# Recognizing an acidic surface on a DUF2267 protein

A methionine flanked by acidic side chains is the landmark of this site on a DUF2267 domain-containing protein from Halobacteria. It lies on a helical stretch where small alanines alternate with charged residues, and nearby loops add further carboxylates. The binder is a helical miniprotein of 94 residues. All structures and binding outcomes here are computed, not measured.

Target sequence: MDHDEFIGQVQNRAGLASRGEATSATRAVLETLGERIGEEEADHVASQLPLEIGRYLDERDHAQQFDYEMFAARVAEKTESSDVEQRPGQTSQAVMSVVSDAVEGGLVRDVVSQLPQSDGYGELMAEAGD

Starting binder sequence: SAARRIRVLRRARDVARRIVADPGDTQAVALMLVLLEKFGPQYFREAESLYLGVKASDDPEERRALQAQLREIAKAFVPLIERKLAEDAALSGD

Computed backbone of the complex, before any changes:
Amino acid sequence: MDHDEFIGQVQNRAGLASRGEATSATRAVLETLGERIGEEEADHVASQLPLEIGRYLDERDHAQQFDYEMFAARVAEKTESSDVEQRPGQTSQAVMSVVSDAVEGGLVRDVVSQLPQSDGYGELMAEAGD
Amino acid sequence: SAARRIRVLRRARDVARRIVADPGDTQAVALMLVLLEKFGPQYFREAESLYLGVKASDDPEERRALQAQLREIAKAFVPLIERKLAEDAALSGD
């Protein structure tokens, strides 16, 4: 999956009006994911994404501890899209579903399953595309 | 950019007002924490402790008491945001 296909899939699944908004959503979600997960996990996922997309995972300090509500709040704070700001959880689920399609099967599930279950990260995998 | 800062401050004010109305809005409280770290850091540690306390409590009365304290932080955050918005408007040539 190349960069343009990735952004187009995000735009479609997140219901965003423009590719600019889809790019902003992708950046906000992947930067926040990179903040939450360890460097090794971030590098592993990034290595299977288009170069510009994968770089979002490495732009921020890794292994910060926060629950899923804080994850969604960080996504809302990072974006310039009012649609994403109002629906950061749904947007995060859409982006992660595209990541799951872009990388080897099970990688996203393995990365997310390492996060504390009591912190609500099961929501990140609970996309509408079940 | 100044336009982005004003937009974020207006969002922060809206979020704070929503918590004043309903401190049980967990998503708004989480977003207020992120915005307090940037724009009201003197409140951040107390708000974070209250947020984590609400999450950890099995007692509805205790949760309501912690949420009432979060409401008071949101009330204090509104005028702080309004001061920052007024300062930014003055610097932009008015």

At the outset, the binder's second helix lays Ala30, Leu31, Leu33 and Val34 against target Glu69, Met70, Ala73 and Glu77. Its first helix extends Arg4 and Arg11 toward target Glu80 and Glu85, while its third presents Tyr51 and Lys55 to target Asp67. Each round mutates the current lead, the best design so far, beginning with this one.

## Round 1: R4Y

The binder is changed by R4Y, with no net effect predicted for binding. Binder Arg4 forms a salt bridge with target Glu80 and hydrogen bonds to the backbone of Glu77 and Lys78. Tyrosine only rests against Glu80, which suggests that those polar links add little, perhaps because water competes for them. Arg4 stays.

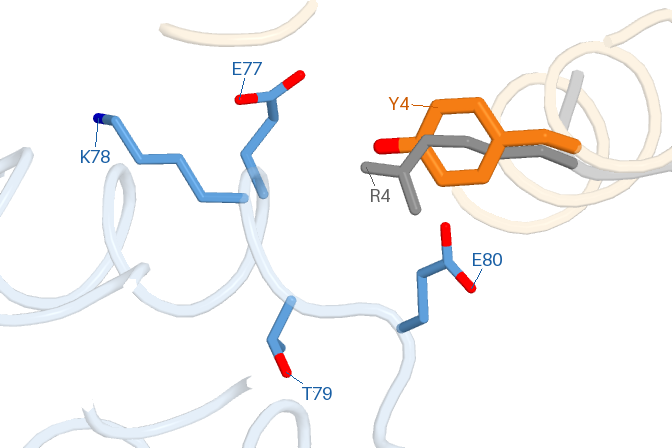
R4Y beside target Glu77, Lys78, Thr79 and Glu80, with the old side chain gray, the new one orange and target residues blue. The close-ups each come from a single predicted structure, whose polar contacts are dashed; the description keeps to bonds found in a majority of the models.

## Round 2: T26S/L35F

With T26S/L35F, the binder is expected to bind more tightly. On its second helix, Thr26 only grazes target Glu69, whereas serine makes a hydrogen bond to it. Binder position 35 brushes target Glu77 as either leucine or phenylalanine. The new hydrogen bond is a plausible source of the gain, but neither mutation is tested alone. Both enter the current lead.

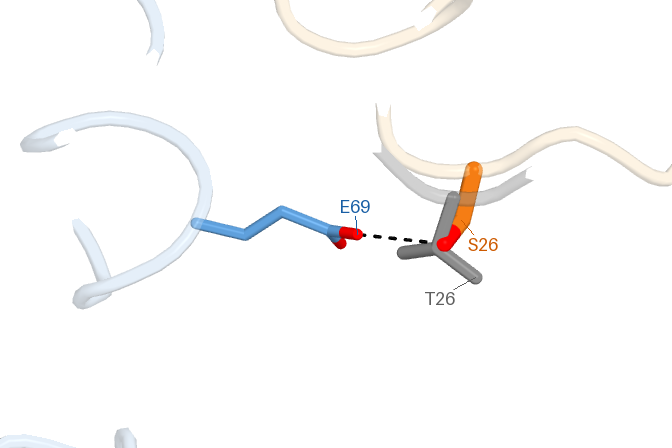
T26S beside target Glu69.

## Round 3: R11E

The predicted effect of R11E is weaker binding. Binder Arg11 lies against target Glu85, pairs with its charge and donates a hydrogen bond to the backbone of Ala76. Glutamate gives up these interactions and sets a negative charge near Glu85, so attraction probably turns to repulsion. The current lead keeps Arg11.

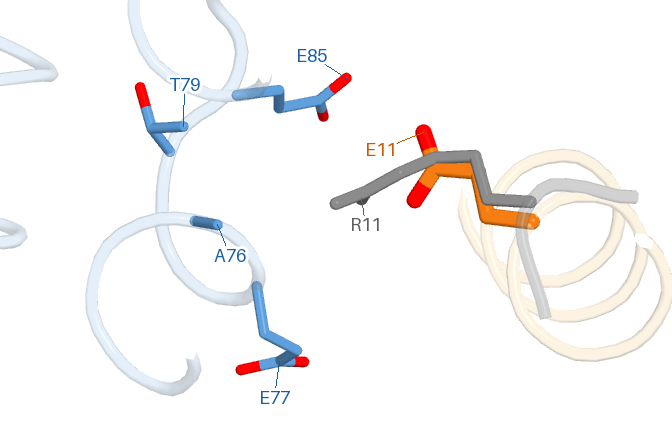
R11E with target Ala76, Glu77, Thr79 and Glu85.

## Round 4: R7I/R11D

By the model's reckoning, the R7I/R11D variant is a weaker binder than the current lead. Isoleucine removes the salt bridge from binder Arg7 to target Glu80, and aspartate at position 11 confronts target Glu85 with a like charge. The result echoes the previous charge reversal, although the share owed to each mutation is unknown. Neither is retained.

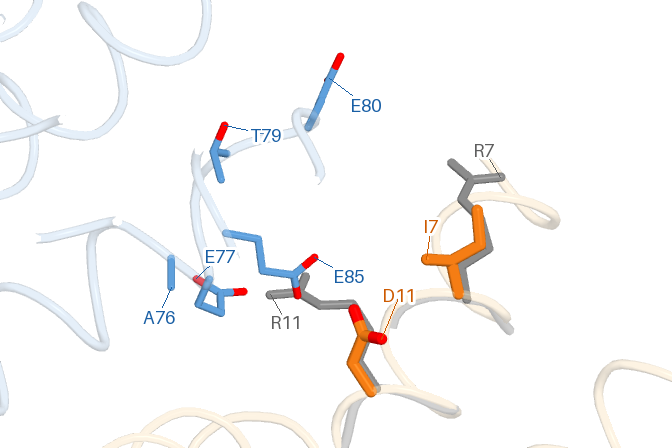
R7I/R11D with target Ala76, Glu77, Glu80 and Glu85.

## Round 5: Y51I

Where Y51I is made, predicted affinity falls sharply. Binder Tyr51 reaches from the third helix to hydrogen bond with target Asp67 and Glu69 while lying against Asp67 and Met70. Isoleucine, shorter and without a hydroxyl, holds no lasting contact, and binder Leu31 also loses its contact with target Ala73. Tyrosine appears to suit this mixed patch by offering a ring to the methionine and a donor to the acids. It remains in place.

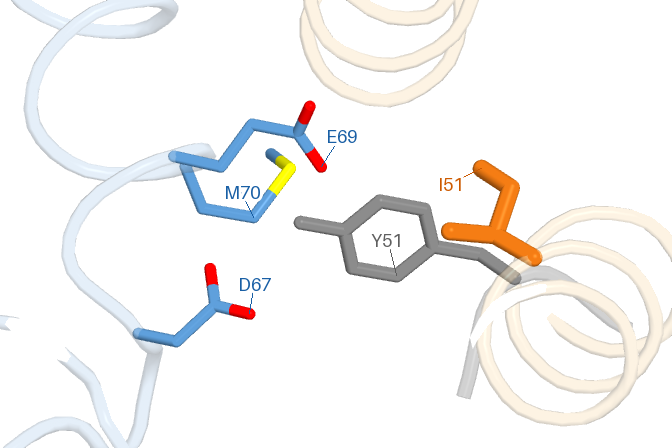
Y51I with target Asp67, Glu69 and Met70.

## Round 6: R7K

Against the target, the R7K form is predicted to perform on a par with the current lead. Lysine preserves the positive charge on the binder's first helix but does not sustain the salt bridge to target Glu80. That particular pairing therefore seems dispensable. With nothing gained, Arg7 stays.

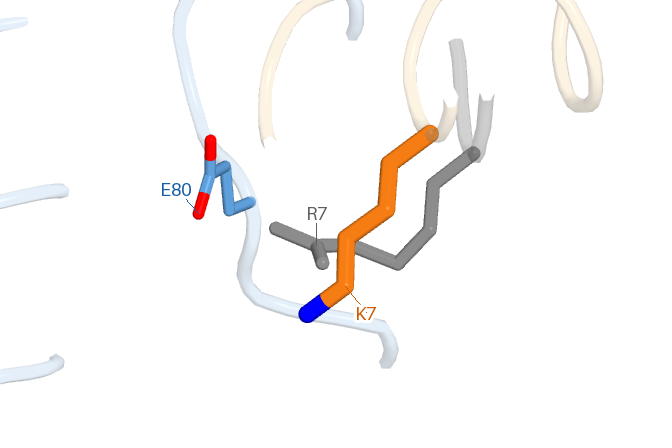
R7K beside target Glu80.

## Round 7: S26Y/V34Y

The binder is changed by S26Y/V34Y, and what follows in the model is a severe impairment of binding. In the current lead, Ser26 hydrogen bonds to target Glu69, and Val34 nestles among target Ala73, Arg74 and Glu77. The variant cannot be placed reliably on the target, so its contacts are unknown. Crowding by either large ring is a reasonable guess, and both mutations are dropped.

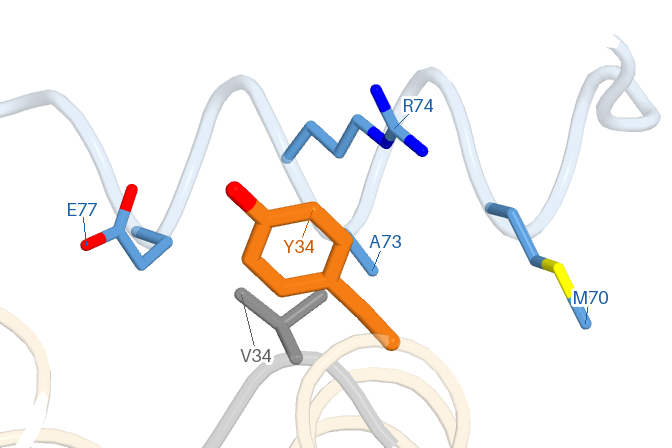
V34Y with target Met70, Ala73, Arg74 and Glu77.

## Round 8: L31E/V34M

With L31E/V34M, the binder is expected to bind far less tightly. Binder Leu31 and Val34 both cover target Ala73, and once they are replaced no dependable bound arrangement emerges. Glutamate may bring a charge into a nonpolar contact surrounded by acids, while methionine may be too long for the space valine fills. Either could be responsible, and the current lead stands.

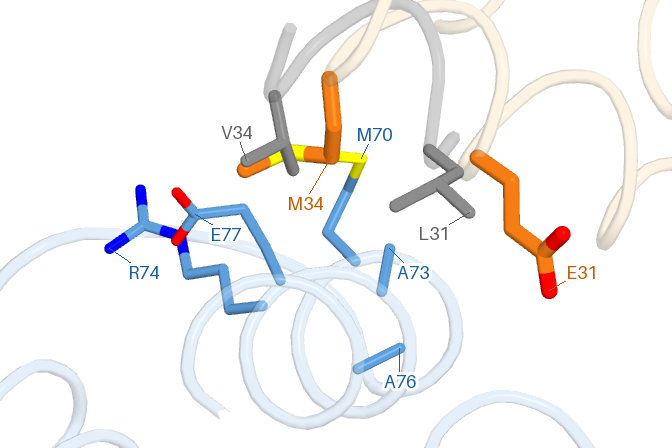
L31E/V34M with target Met70, Ala73, Arg74, Ala76 and Glu77.

## Round 9: R4I

The expected effect of R4I is that binding gets neither stronger nor weaker. Binder Arg4 touches target Glu80 and pairs with its charge, whereas isoleucine has no persistent partner. Together with R4Y, this suggests that position 4 contributes little despite its favorable-looking salt bridge. The mutation is not carried forward.

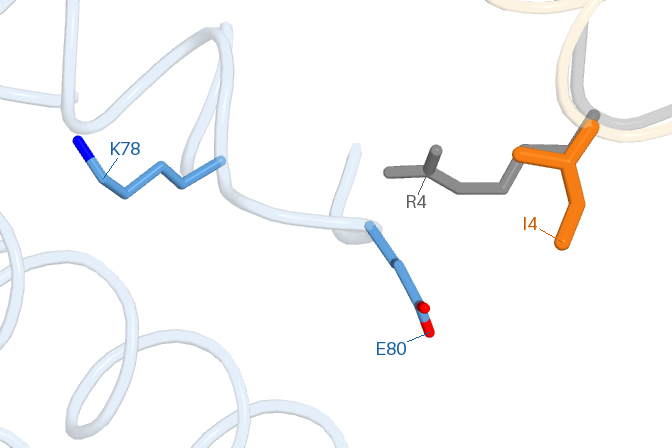
R4I beside target Lys78 and Glu80.

## Round 10: A30R/Y51N

By the model's reckoning, the A30R/Y51N variant is a much weaker binder than the current lead. Binder Ala30 sits against target Glu69, which Tyr51 also engages along with Asp67 and Met70. The variant's position on the target is uncertain. Arginine offers a complementary charge but may lack room, and losing the tyrosine could be damaging enough by itself. Both mutations are set aside.

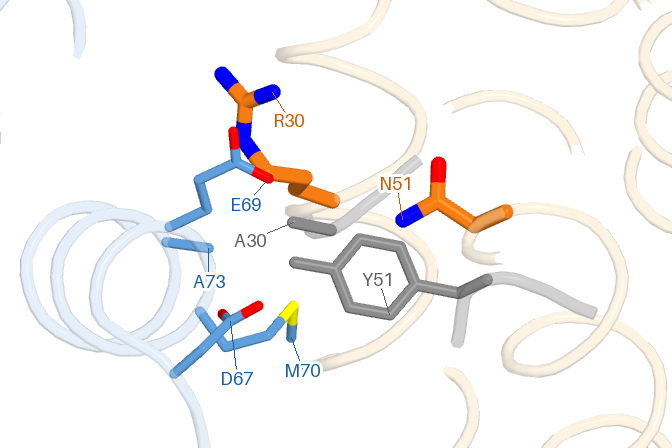
A30R/Y51N with target Asp67, Glu69, Met70 and Ala73.

## Round 11: Q27H/F35H

Where Q27H/F35H is made, computed affinity is preserved. Binder Gln27 has a backbone hydrogen bond with target Glu69, while His27 both hydrogen bonds to that residue and leans on it. Position 35 still only skims target Glu77. Elsewhere, binder Arg4 gains a hydrogen bond to the backbone of Glu77 and binder Lys38 settles against the same glutamate, but Arg11 loses its bond to target Ala76. These shifts may cancel, and the current lead is unchanged.

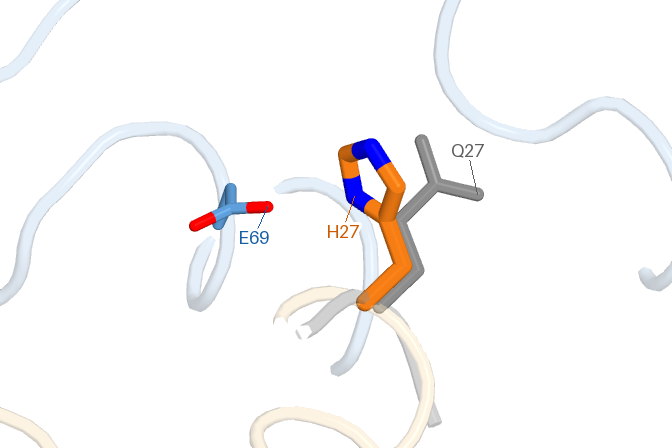
Q27H beside target Glu69.

## Round 12: Y51S

Against the target, the Y51S form is predicted to perform worse than the current lead. Serine has a hydroxyl, yet keeps none of the tyrosine's contacts with target Asp67, Glu69 and Met70. The ring probably supplies reach as well as packing surface. The contacts do not explain why serine costs less than isoleucine. Binder Tyr51 is retained.

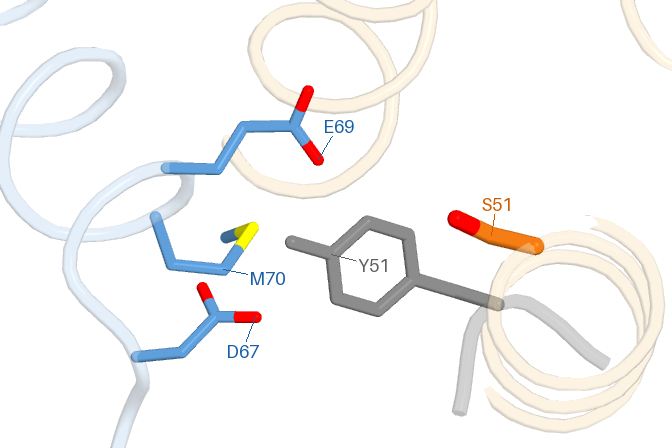
Y51S with target Asp67, Glu69 and Met70.

## Round 13: V8S

The binder is changed by V8S, and the predicted consequence is enhanced binding. Neither valine nor serine at this position on the first helix stays in touch with the target, so the contacts offer no explanation. Ser8 joins Ser26 and Phe35 in the current lead.

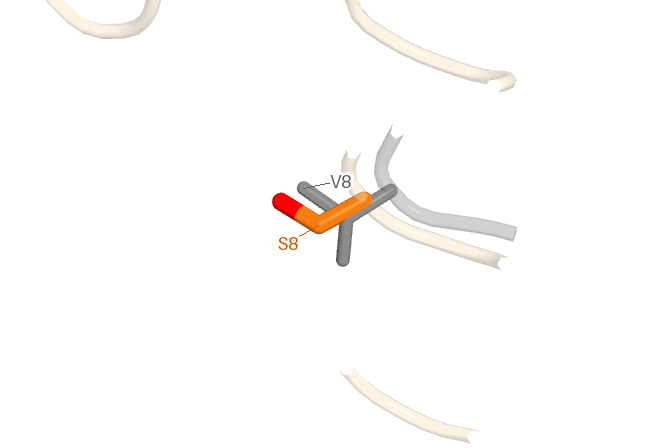
V8S, with no target residue near enough to be drawn.

## Round 14: Q27L

With Q27L, the binder is expected to bind about as tightly as before. In the current lead, Gln27 makes only glancing contact with target Glu69. Leucine has a backbone hydrogen bond with Glu69 and rests on target Ala73, but this added nonpolar contact is apparently too modest to matter. Leucine is not adopted.

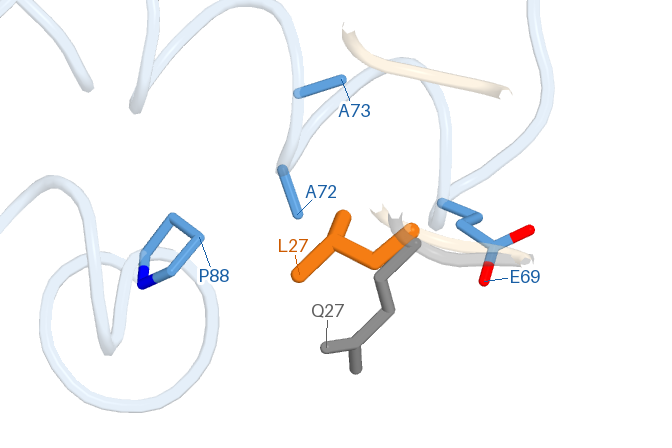
Q27L with target Glu69, Ala72, Ala73 and Pro88.

## Round 15: Q27F

The predicted effect of Q27F is stronger binding. Where glutamine scarcely meets target Glu69, phenylalanine has a backbone hydrogen bond with it and spreads across target Ala72, Ala73 and Pro88. Leucine also provides the bond and the Ala73 contact, so the advantage probably comes from reaching Ala72 and Pro88. Such small nonpolar residues leave a shallow surface well suited to a broad, flat ring. Phe27 enters the current lead.

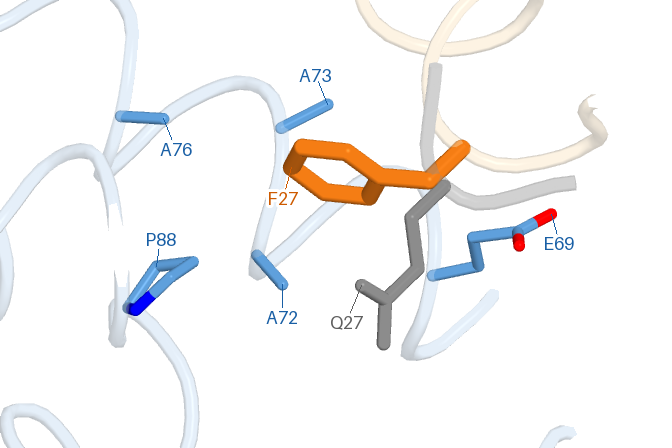
Q27F with target Glu69, Ala72, Ala73, Ala76 and Pro88.

## Round 16: F27Y

By the model's reckoning, the F27Y variant is about as good a binder as the current lead. Tyrosine keeps the backbone hydrogen bond and the coverage of target Ala72, Ala73 and Pro88, and also presses on Glu69. Binder Arg7 gains a salt bridge to target Glu85 and Arg11 packs against that residue, while binder Leu31 loses touch with target Glu77. The shared ring seems to be what counts, and Phe27 stays.

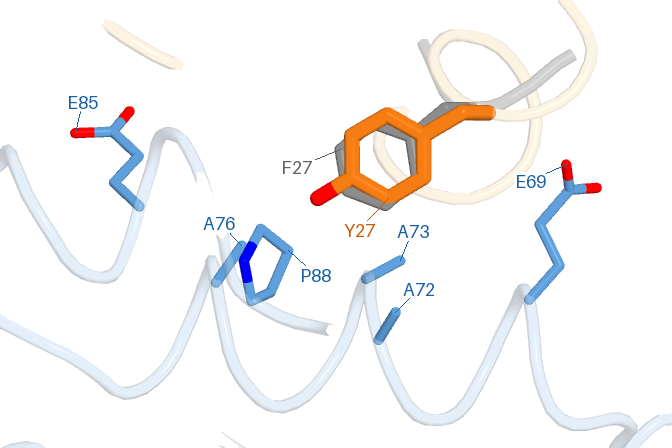
F27Y with target Glu69, Ala72, Ala73, Glu85 and Pro88.

## Round 17: L31M/V34H

Where L31M/V34H is made, modelled affinity drops steeply. Methionine at binder position 31 stays on target Ala73 but exchanges Glu77 for Ala76. Histidine at position 34 remains against target Arg74 and Glu77, even hydrogen bonding to the latter, but loses Ala73. The new polar bond may be poor compensation for valine's close nonpolar fit, although the paired mutations prevent a firm assignment. Neither is kept.

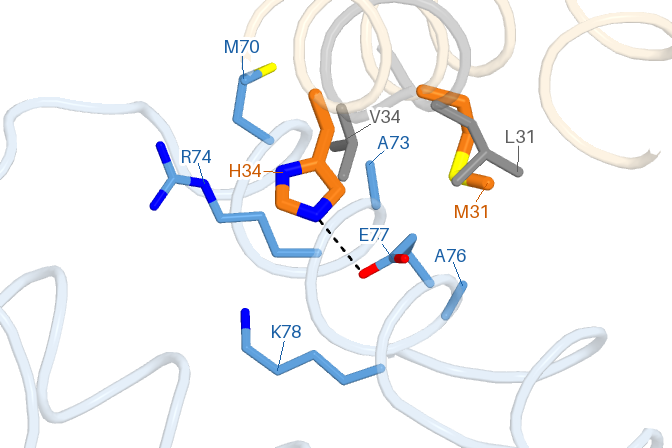
L31M/V34H with target Ala73, Arg74, Ala76 and Glu77.

## Round 18: L31F

Against the target, the L31F form is predicted to match the current lead. Phenylalanine retains leucine's contacts with target Ala73 and Glu77 and extends to Ala76 and Glu85, without evident benefit. Binder position 31 thus seems to tolerate a larger nonpolar group, which hints that histidine at position 34 is the greater problem in the previous round. Leu31 is retained.

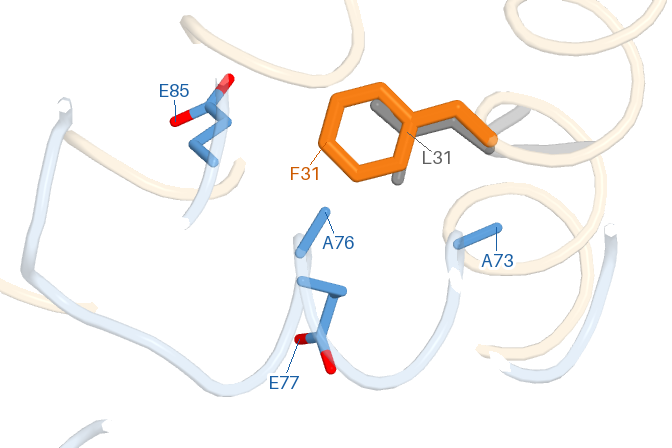
L31F with target Ala73, Ala76, Glu77 and Glu85.

## The resulting binder

The best design overall is the lead from round 15, which carries V8S/T26S/Q27F/L35F. It is predicted to bind far better than the starting design, and its interface is modelled with confidence.

Final binder sequence: SAARRIRSLRRARDVARRIVADPGDSFAVALMLVFLEKFGPQYFREAESLYLGVKASDDPEERRALQAQLREIAKAFVPLIERKLAEDAALSGD

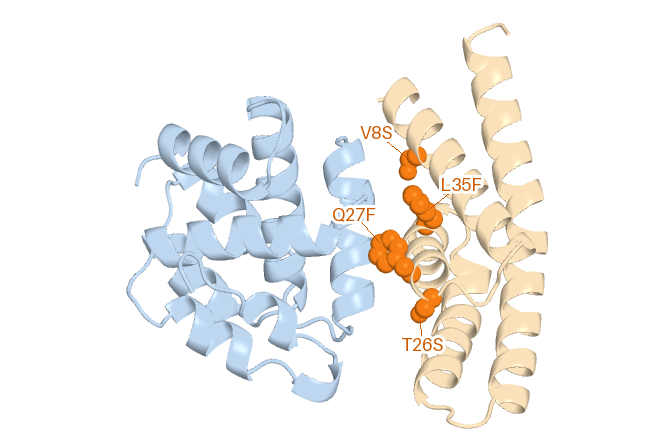
The whole final complex, with the target pale blue, the binder pale orange and the side chains that differ from the start shown as orange spheres.

## What the target asks of a binder

The predictions favor a nonpolar center on the binder's second helix. Position 27 does best with phenylalanine or tyrosine over target Ala72, Ala73 and Pro88, and position 31 accepts leucine or phenylalanine. Compact valine is the safest choice at position 34: every variant replacing it fares much worse, though each also carries another mutation. Binder Ala30, Leu33 and Phe35 complete this face against target Glu69, Met70 and Glu77, respectively, with their individual contributions untested.

Around that center, the predictions favor hydrogen bond donors and positive charges facing the target's acids. Binder Tyr51 has the clearest support, spanning target Asp67, Glu69 and Met70, followed by binder Arg11 opposite target Glu85. Binder Ser26, which bonds to Glu69, is favored in combination with Phe35, and Ser8 is favored without any lasting contact. Binder Lys38 and Lys55 form salt bridges but are never varied, while the bridges from Arg4 and Arg7 appear individually expendable.

The predictions disfavor an acid at position 11, a smaller nonaromatic residue at position 51, and paired mutations that bring bulk or charge into the close contacts at positions 30, 31 and 34.